# Substitutions in a minibinder against a cyanobacterial putative restriction endonuclease domain

Target sequence: MVRTLTHWTVADYHQMIESGILAGRQVELLDGQIIDMSPELPIHRVTYRRGVKYLEALLGTQAVVFAIAPVTLPSDGEPPPDICIAIPPESRYDQRHPQPQDIYWLIEVSNSTLSYDLNDKAQMYARDQIRDYWVIDIIGSQLWVHREPNQGKHQSVVKYSTGIIIPLALPEVEVEVNRLLH

Starting binder sequence: SPDDPPYEGLTPEEKRIKRARYEALQEVLEWAGQQREAYKRANPGASKEQIREVWAKIEASAKVENEAKIRAAQ

A model of the two together, with the target as the first chain:
């Protein structure tokens, strides 16, 4: 068992993708490590698809809403968050993935991965200055909102089971929690 | 890590298979990275494009070996 693994850069990761060595695997790059993604369950898919549909209708041309699309992070991460809400127009992303400065906020949908999404992944996003990071907890029927990234940690973490959340980047937008939980 | 939450709730058999896949992937990537670095040392004047092309050939060959190891673990 390897105890100290190579720290892979985003450039290394892209070369691996181009070579085909990762073909047929569902993986992501997180903090320099290439890891397998969990199998997608129907409830996970339904949840992010409903969320995307709702947010597209709500946001219109104010944002681009991506589903399961990679973002590129300075700390050598390129995860595909379940939902990424980014600065329009979509043509900005014809040649590159969204980076933190392009991202209004991210949403992960958790079924069996809640601890990972609330800890390791949240720390990576905080380190790379994702200012607004939401986790939909399917099993617990609640939504975690992470804000104020500092020193690899979001200093504000608030749970919601109902009500309205106003995304930091779009202060006139009201997101209904219940539209994301079901 | 194979023991982290993404593998939570799997049967012992399923965990064993996912661990084997993870370990096989890491071994192949470490080997391929070593081959790339050896090429760079032997060819200090190599362009970034030449290094990329060698990497692609090495990694393409290693893909077949990685899948064989995963299949054998199932």
């Amino acid at each position: 068992m390897v105890r100290t693994l190579t720290h892979w850069t985003v450039a290394d990761y892209h070369q691996m993708i181009e070579s085909g060595i990762l073909a047929g695997r569902q993986v992501e790059l997180l903090d320099g490590q290439i890891i397998d993604m969990s199998p997608e369950l129907p409830i996970h898919r339904v949840t992010y698809r409903r969320g995307v549909k709702y947010l597209e209708a709500l946001l219109g041309t104010q944002a681009v809403v991506f589903a399961i699309a990679p973002v590129t992070l300075p700390s050598d991460g390129e995860p595909p968050p379940d939902i990424c809400i980014a600065i329009p127009p979509e043509s900005r992303y014809d040649q590159r993935h969204p980076q933190p400065q392009d991202i209004y906020w991210l949403i992960e949908v958790s079924n069996s991965t809640l601890s990972y999404d609330l800890n390791d992944k949240a720390q990576m996003y905080a380190r790379d200055q994702i200012r607004d990071y939401w986790v939909i907890d399917i099993i617990g029927s609640q939504l975690w909102v992470h804000r104020e990234p500092n020193q690899g940690k979001h200093q504000s973490v608030v749970k919601y089971s109902t009500g309205i959340i106003i995304p930091l980047a779009l202060p006139e937008v009201e997101v209904e929690v219940n539209r994301l939980l079901h | 890590s194979p023991d982290d939450p993404p593998y939570e709730g799997l049967t012992p058999e399923e965990k064993r298979i996912k661990r084997a896949r993870y370990e096989a992937l890491q071994e192949v990537l470490e080997w391929a990275g070593q081959q790339r670095e050896a090429y760079k040392r032997a060819n200090p004047g190599a362009s970034k494009e030449q290094i990329r092309e060698v990497w692609a050939k090495i990694e393409a060959s290693a893909k077949v070996e990685n899948e064989a190891k995963i299949r054998a673990a199932q």

The target was a putative restriction endonuclease domain-containing protein from Cyanobacteriota, and the sequence shown may be one domain of it. The site comprised a target helix bearing Asp12, Gln15, Met16 and Ser19, flanking loops bearing Thr6, Trp8, Ile21 and Arg25, and a strand that included Ile34 to Asp36. It extended to the target loops around Ser38 and Ser112. The 74-residue binder met this surface with an N-terminal loop and two helices.

All structures and outcomes were computed rather than measured, so each statement about binding rests on a prediction of the interface. Each design was compared with its parent sequence, the best-ranked sequence up to that point.

## Leucine in place of Arg36

Leucine was introduced in place of Arg36, a residue of the binder's first helix that formed a salt bridge with target Asp12 and a hydrogen bond with target Gln15. The predicted effect was negative. The variant could not be placed reliably on the target, so no contacts could be assigned to the leucine. Its shorter, uncharged side chain can supply neither polar interaction, which probably accounted for the loss. Arg36 was retained.

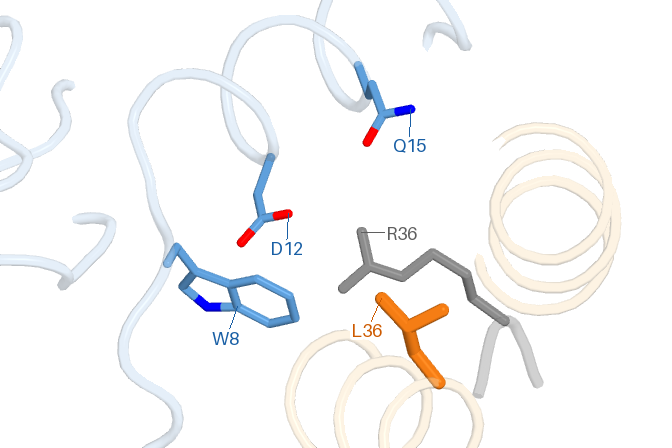
Leucine (orange) in place of binder Arg36 (gray), with target Trp8, Asp12 and Gln15 in blue. In every panel, a dashed line is a polar contact in that particular model; the description keeps to bonds found in a majority of the models.

## Threonine in place of Lys63

This design carried threonine in place of Lys63, which lay in the binder's second helix and rested against target Ile21. The substitution had an essentially neutral predicted effect, and the parent sequence was kept. Threonine made no persistent contact with the target, suggesting that the packing of the lysine side chain contributed little.

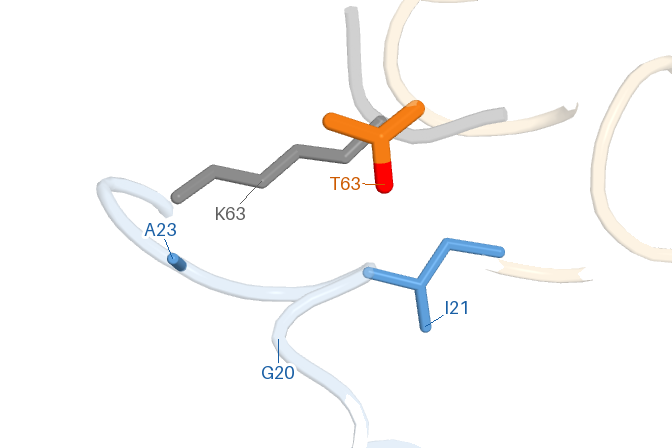
Threonine in place of binder Lys63, with target Gly20, Ile21 and Ala23.

## Tyrosine in place of Asn66

Further along the second helix, tyrosine was tested in place of Asn66, which only grazed target Arg25. Here the predicted effect was positive, and the design became the parent sequence.

The tyrosine formed a hydrogen bond with target Arg25, and contacts shifted elsewhere. Binder Glu8 gained a hydrogen bond to target Ser112, binder Lys18 a salt bridge with target Asp36, and binder Tyr22 a hydrogen bond to the backbone of target Ile34. Meanwhile, binder Pro5 ceased to pack against target Tyr116, and the backbone of binder Arg21 lost its hydrogen bond to target Arg25. A larger, more hydrophobic residue, better suited to a helix than asparagine, may have helped seat the binder as a whole, so the gain could not be assigned to any one bond.

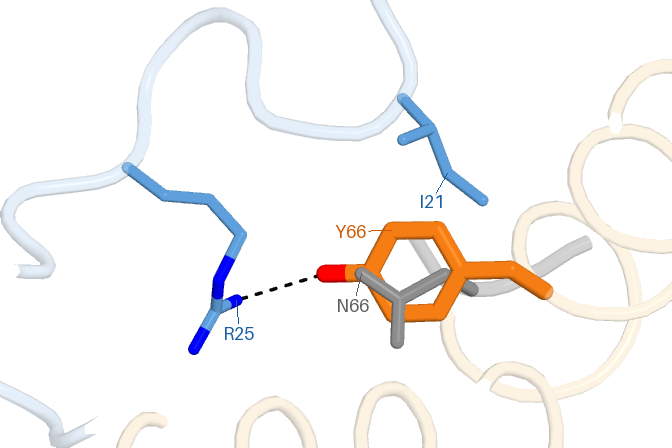
Tyrosine in place of binder Asn66, with target Ile21 and Arg25.

## Arginine in place of Leu29

Arginine was put in place of Leu29, which projected from the first helix onto target Trp8 and Met16. The predicted effect was strongly negative, and leucine stayed. No dependable model of the complex was obtained. The likely cause was the entry of a long, charged side chain into a hydrophobic patch, where it would have to shed water without finding an opposite charge.

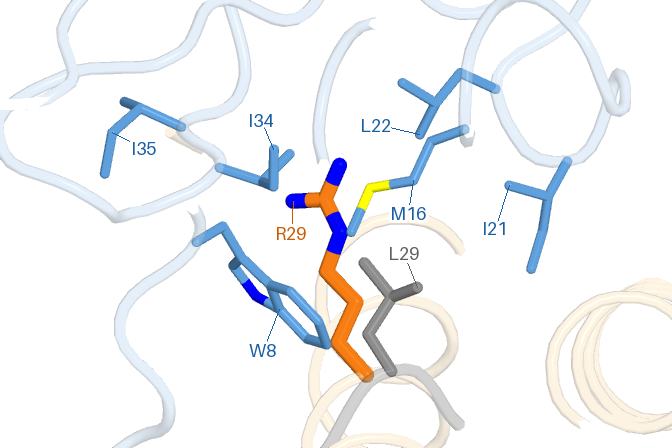
Arginine in place of binder Leu29, superimposed on the parent's pose, with target Trp8, Met16, Ile21, Leu22, Ile34 and Ile35.

## Aspartate in place of Gln34

Binder Gln34, in the first helix, made only marginal contact with target Arg3. With aspartate in its place, the predicted effect was negligible, and the substitution was not carried forward. The aspartate did form a salt bridge with target Arg3, and binder Lys18 gained packing against target Asp36. An ion pair at the rim of an interface competes with water, which may explain why this one brought no advantage.

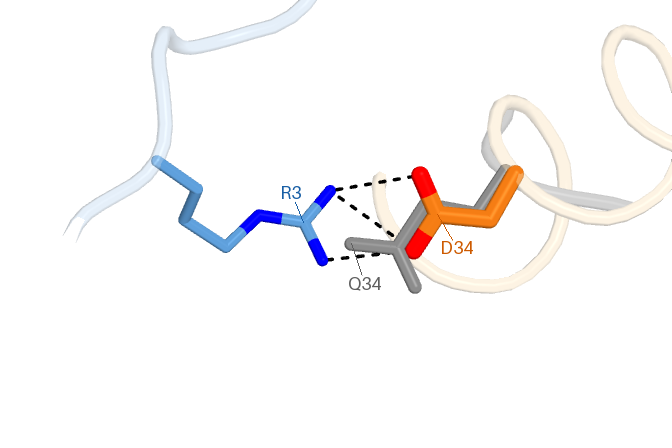
Aspartate in place of binder Gln34, with target Arg3.

## Glutamate in place of Lys18

Glutamate in place of Lys18 reversed a charge in the first helix. The lysine had formed a salt bridge with target Asp36 and a hydrogen bond to the backbone of target Met37. This reversal had a negative predicted effect and was discarded. The glutamate kept neither interaction and merely brushed target Arg25, while binder Tyr22 lost its packing against target Ile35. A carboxylate cannot replace lysine as a hydrogen-bond donor, and it was probably also repelled by target Asp36.

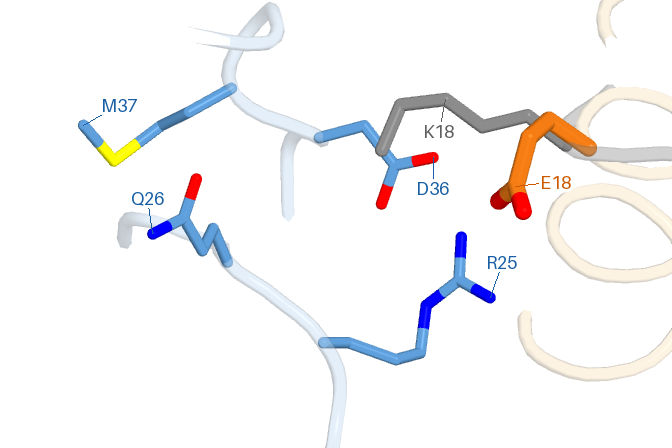
Glutamate in place of binder Lys18, with target Arg25, Gln26, Asp36 and Met37.

## Glutamate in place of Ala62

In the second helix, glutamate was introduced in place of Ala62, which lightly touched target Ile21. A large negative effect was predicted, and the parent sequence stood. The variant had no well-defined position on the target. The alanine's slight contact did not itself explain so large a loss, but there may have been little room for a bigger, charged group near target Trp8, Met16 and Ile21.

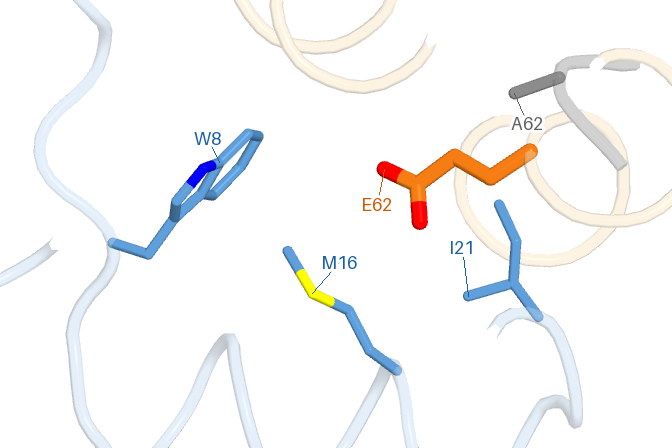
Glutamate in place of binder Ala62, superimposed on the parent's pose, with target Trp8, Met16 and Ile21.

## Leucine in place of Glu59

This design had leucine in place of Glu59, a second-helix residue that lay against target Met16, Ser19 and Ile21 and formed a hydrogen bond with that serine. Its predicted effect was positive, and it became the parent sequence, now carrying Leu59 and Tyr66.

The leucine packed against target Gln15, Met16 and Ser19. In addition, binder Leu25 came to rest on target Ile21, and the backbone of binder Arg52 formed a hydrogen bond with target Gln15. A nonpolar side chain presumably suited the surface around target Met16 well enough to outweigh the lost hydrogen bond.

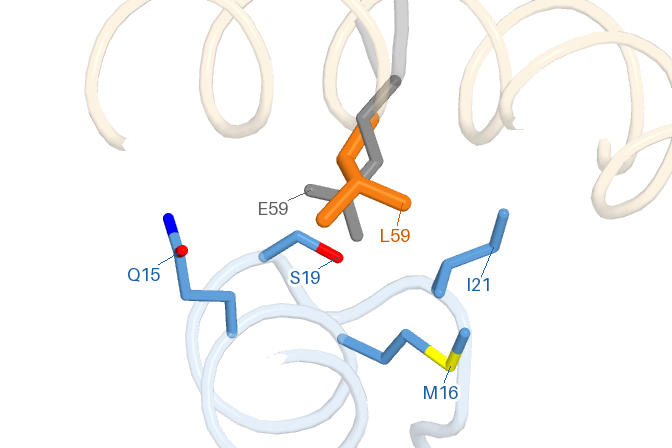
Leucine in place of binder Glu59, with target Gln15, Met16, Ser19 and Ile21.

## Aspartate in place of Pro5

In the binder's N-terminal loop, aspartate was tested in place of Pro5, which in this parent only skimmed target Ser38. The predicted effect was neutral, so proline was kept. The backbone of the new residue formed hydrogen bonds with target Ser112. Neighbouring binder Asp4 gained packing against target Thr113 and Ser115 and a hydrogen bond to the latter's backbone, while binder Glu30 lost its packing against target Leu5. The cost of ordering a flexible terminus may have offset the added contacts.

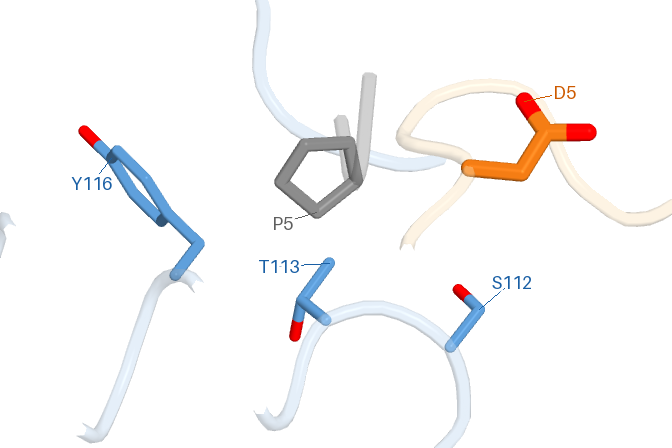
Aspartate in place of binder Pro5, with target Ser112, Thr113 and Tyr116.

## Leucine in place of Tyr66

Leucine was put in place of binder Tyr66, whose side chain now lay against target Ile21. The substitution produced a positive predicted effect and joined Leu59 in the parent sequence.

The leucine made only glancing contact with target Ile21. Binder Leu25 no longer packed against that residue, and the backbone of binder Lys18 lost a hydrogen bond to target Arg25, so the contacts did not explain the gain. Helix propensity rises from asparagine to tyrosine to leucine, matching the ranking at this position, and a more stable second helix was therefore one possible reason.

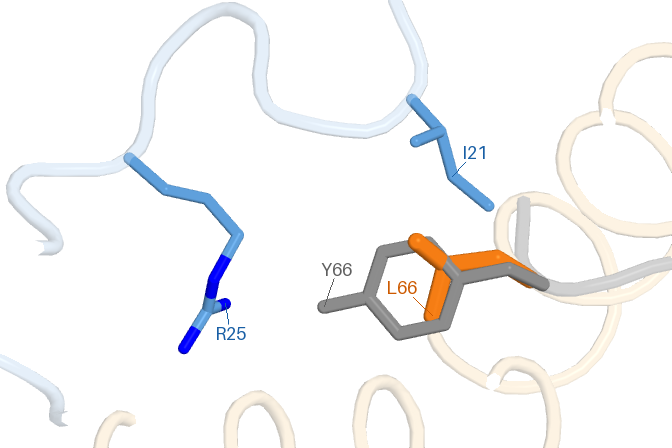
Leucine in place of binder Tyr66, with target Ile21 and Arg25.

## Aspartate in place of Gln34, alongside Leu59 and Leu66

Aspartate in place of Gln34 was tested again in the updated parent sequence, where the glutamine had no lasting contact with the target. Little or no effect was predicted, and glutamine remained. The salt bridge with target Arg3 appeared once more, supporting the inference that this peripheral pair added little in either background.

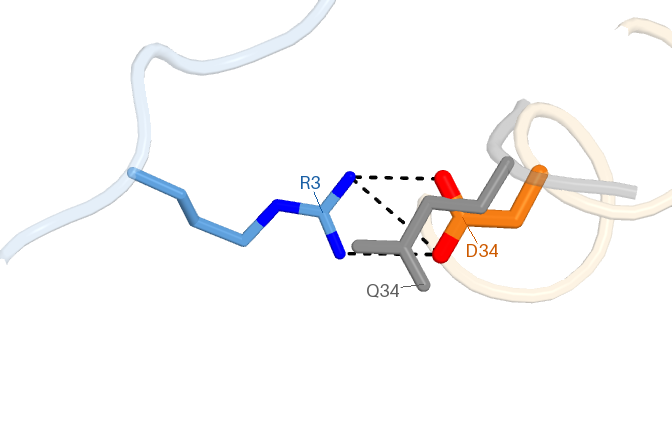
Aspartate in place of binder Gln34, shown with target Arg3.

## Glutamate in place of Arg21

Glutamate was introduced in place of Arg21, a first-helix residue that scarcely reached target Arg25. The predicted effect was close to neutral, leaving the parent sequence unchanged. The glutamate formed a salt bridge with target Arg25, but binder Lys18 lost its hydrogen bond to the backbone of target Met37. These changes may have cancelled, or the new pair may have been too exposed to matter.

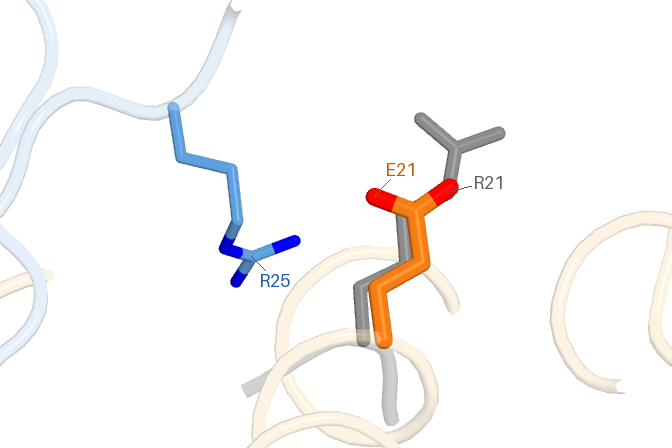
Glutamate in place of binder Arg21, with target Arg25.

## Aspartate in place of Pro2

Near the binder's N terminus, aspartate was put in place of Pro2, which had no consistent partner on the target. No appreciable effect was predicted, and the substitution was set aside. The aspartate found no stable partner either, as would be expected of a mobile chain end outside the interface.

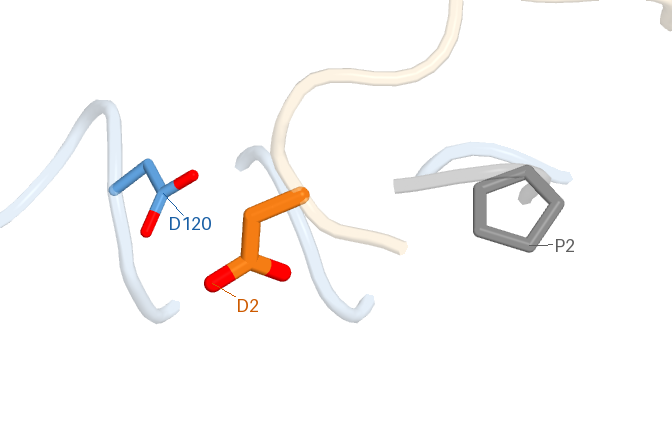
Aspartate in place of binder Pro2, with the parent superimposed on the variant's pose and target Asp120 shown.

## Tryptophan in place of Gly9

This design carried tryptophan in place of Gly9, a binder loop residue in faint contact with target Leu41. The predicted effect proved negative, and glycine was retained. Although the indole ring packed against target Leu41 and Pro42, nearby interactions disappeared. The backbone of binder Pro6 lost its hydrogen bond to target Ser38, and binder Glu8 lost both its packing against target Ser112 and its hydrogen bond to that residue's backbone. Glycine probably allowed a loop conformation that the bulky tryptophan disturbed.

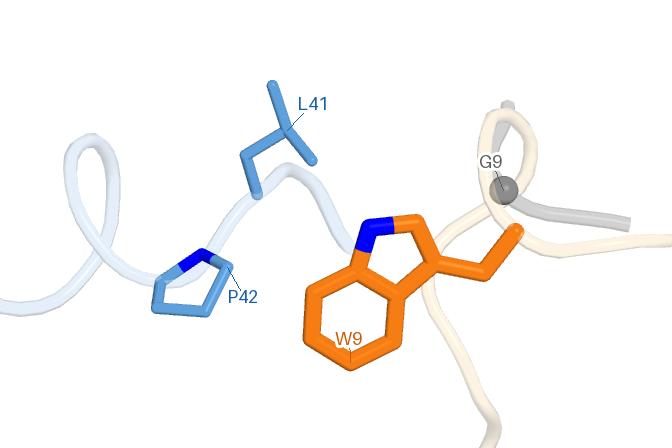
Tryptophan in place of binder Gly9, with the parent superimposed on the variant's pose and target Leu41 and Pro42 shown.

## Isoleucine in place of Leu59

Isoleucine was tested in place of binder Leu59, which contacted target Gln15, Met16 and Ser19. The exchange had a negligible predicted effect, and leucine was kept. Isoleucine lay against target Ser19 and Ile21, and binder Lys63 gained a hydrogen bond to the backbone of target Ser19. Together with the lower ranking of glutamate, this suggested that nonpolar character mattered more here than exact shape.

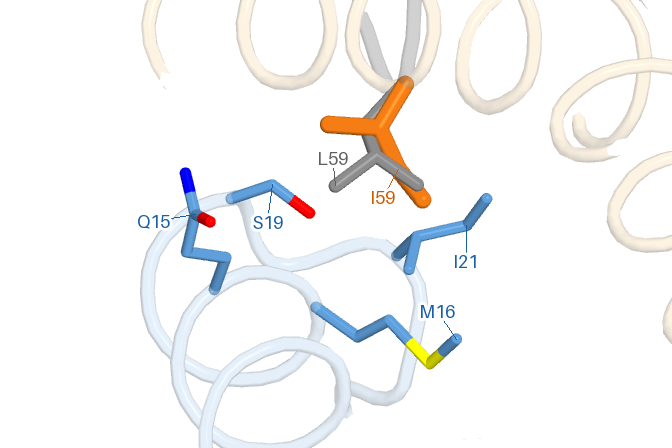
Isoleucine in place of binder Leu59, with target Gln15, Met16, Ser19 and Ile21.

## The resulting sequence and the target's preferences

The best design overall had leucine in place of both Glu59 and Asn66. It ranked far above the starting sequence, and its interface was predicted with confidence.

Final binder sequence: SPDDPPYEGLTPEEKRIKRARYEALQEVLEWAGQQREAYKRANPGASKEQIREVWAKILASAKVELEAKIRAAQ

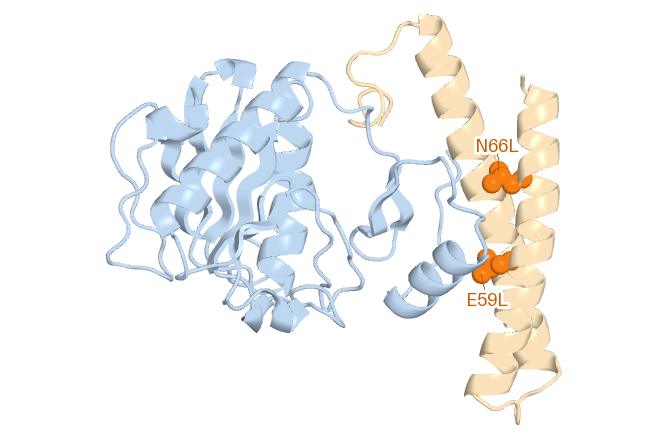
The whole final complex, with the target in pale blue, the binder in pale orange and the side chains that differ from the start as orange spheres.

The predictions favored a nonpolar binder face over target Trp8 and Met16, formed by binder Leu29, Trp55 and either leucine or isoleucine at position 59, with a small alanine at position 62. At binder position 66 they favored leucine, possibly for the sake of the helix. Around this centre they favored the basic binder residues Arg36 and Lys18, paired with target Asp12 and Asp36, respectively.

In the final model, binder Tyr22 and Gln26 also formed hydrogen bonds to the backbone of target Ile34, binder Glu30 to target Thr6, and binder Glu8 to target Asn111 and Ser112, while binder Arg52 paired with target Glu18. Like Trp55, these binder residues were never substituted, so their individual importance remained untested.

The predictions disfavored arginine at binder position 29, glutamate at 59 or 62, removal of the positive charge at 18 or 36, and a bulky residue in place of Gly9. Extra salt bridges to target Arg3 or Arg25 and added contacts at the binder's N terminus brought no predicted benefit. Overall, they favored keeping charge away from the hydrophobic patch while preserving the salt bridges to the two target aspartates.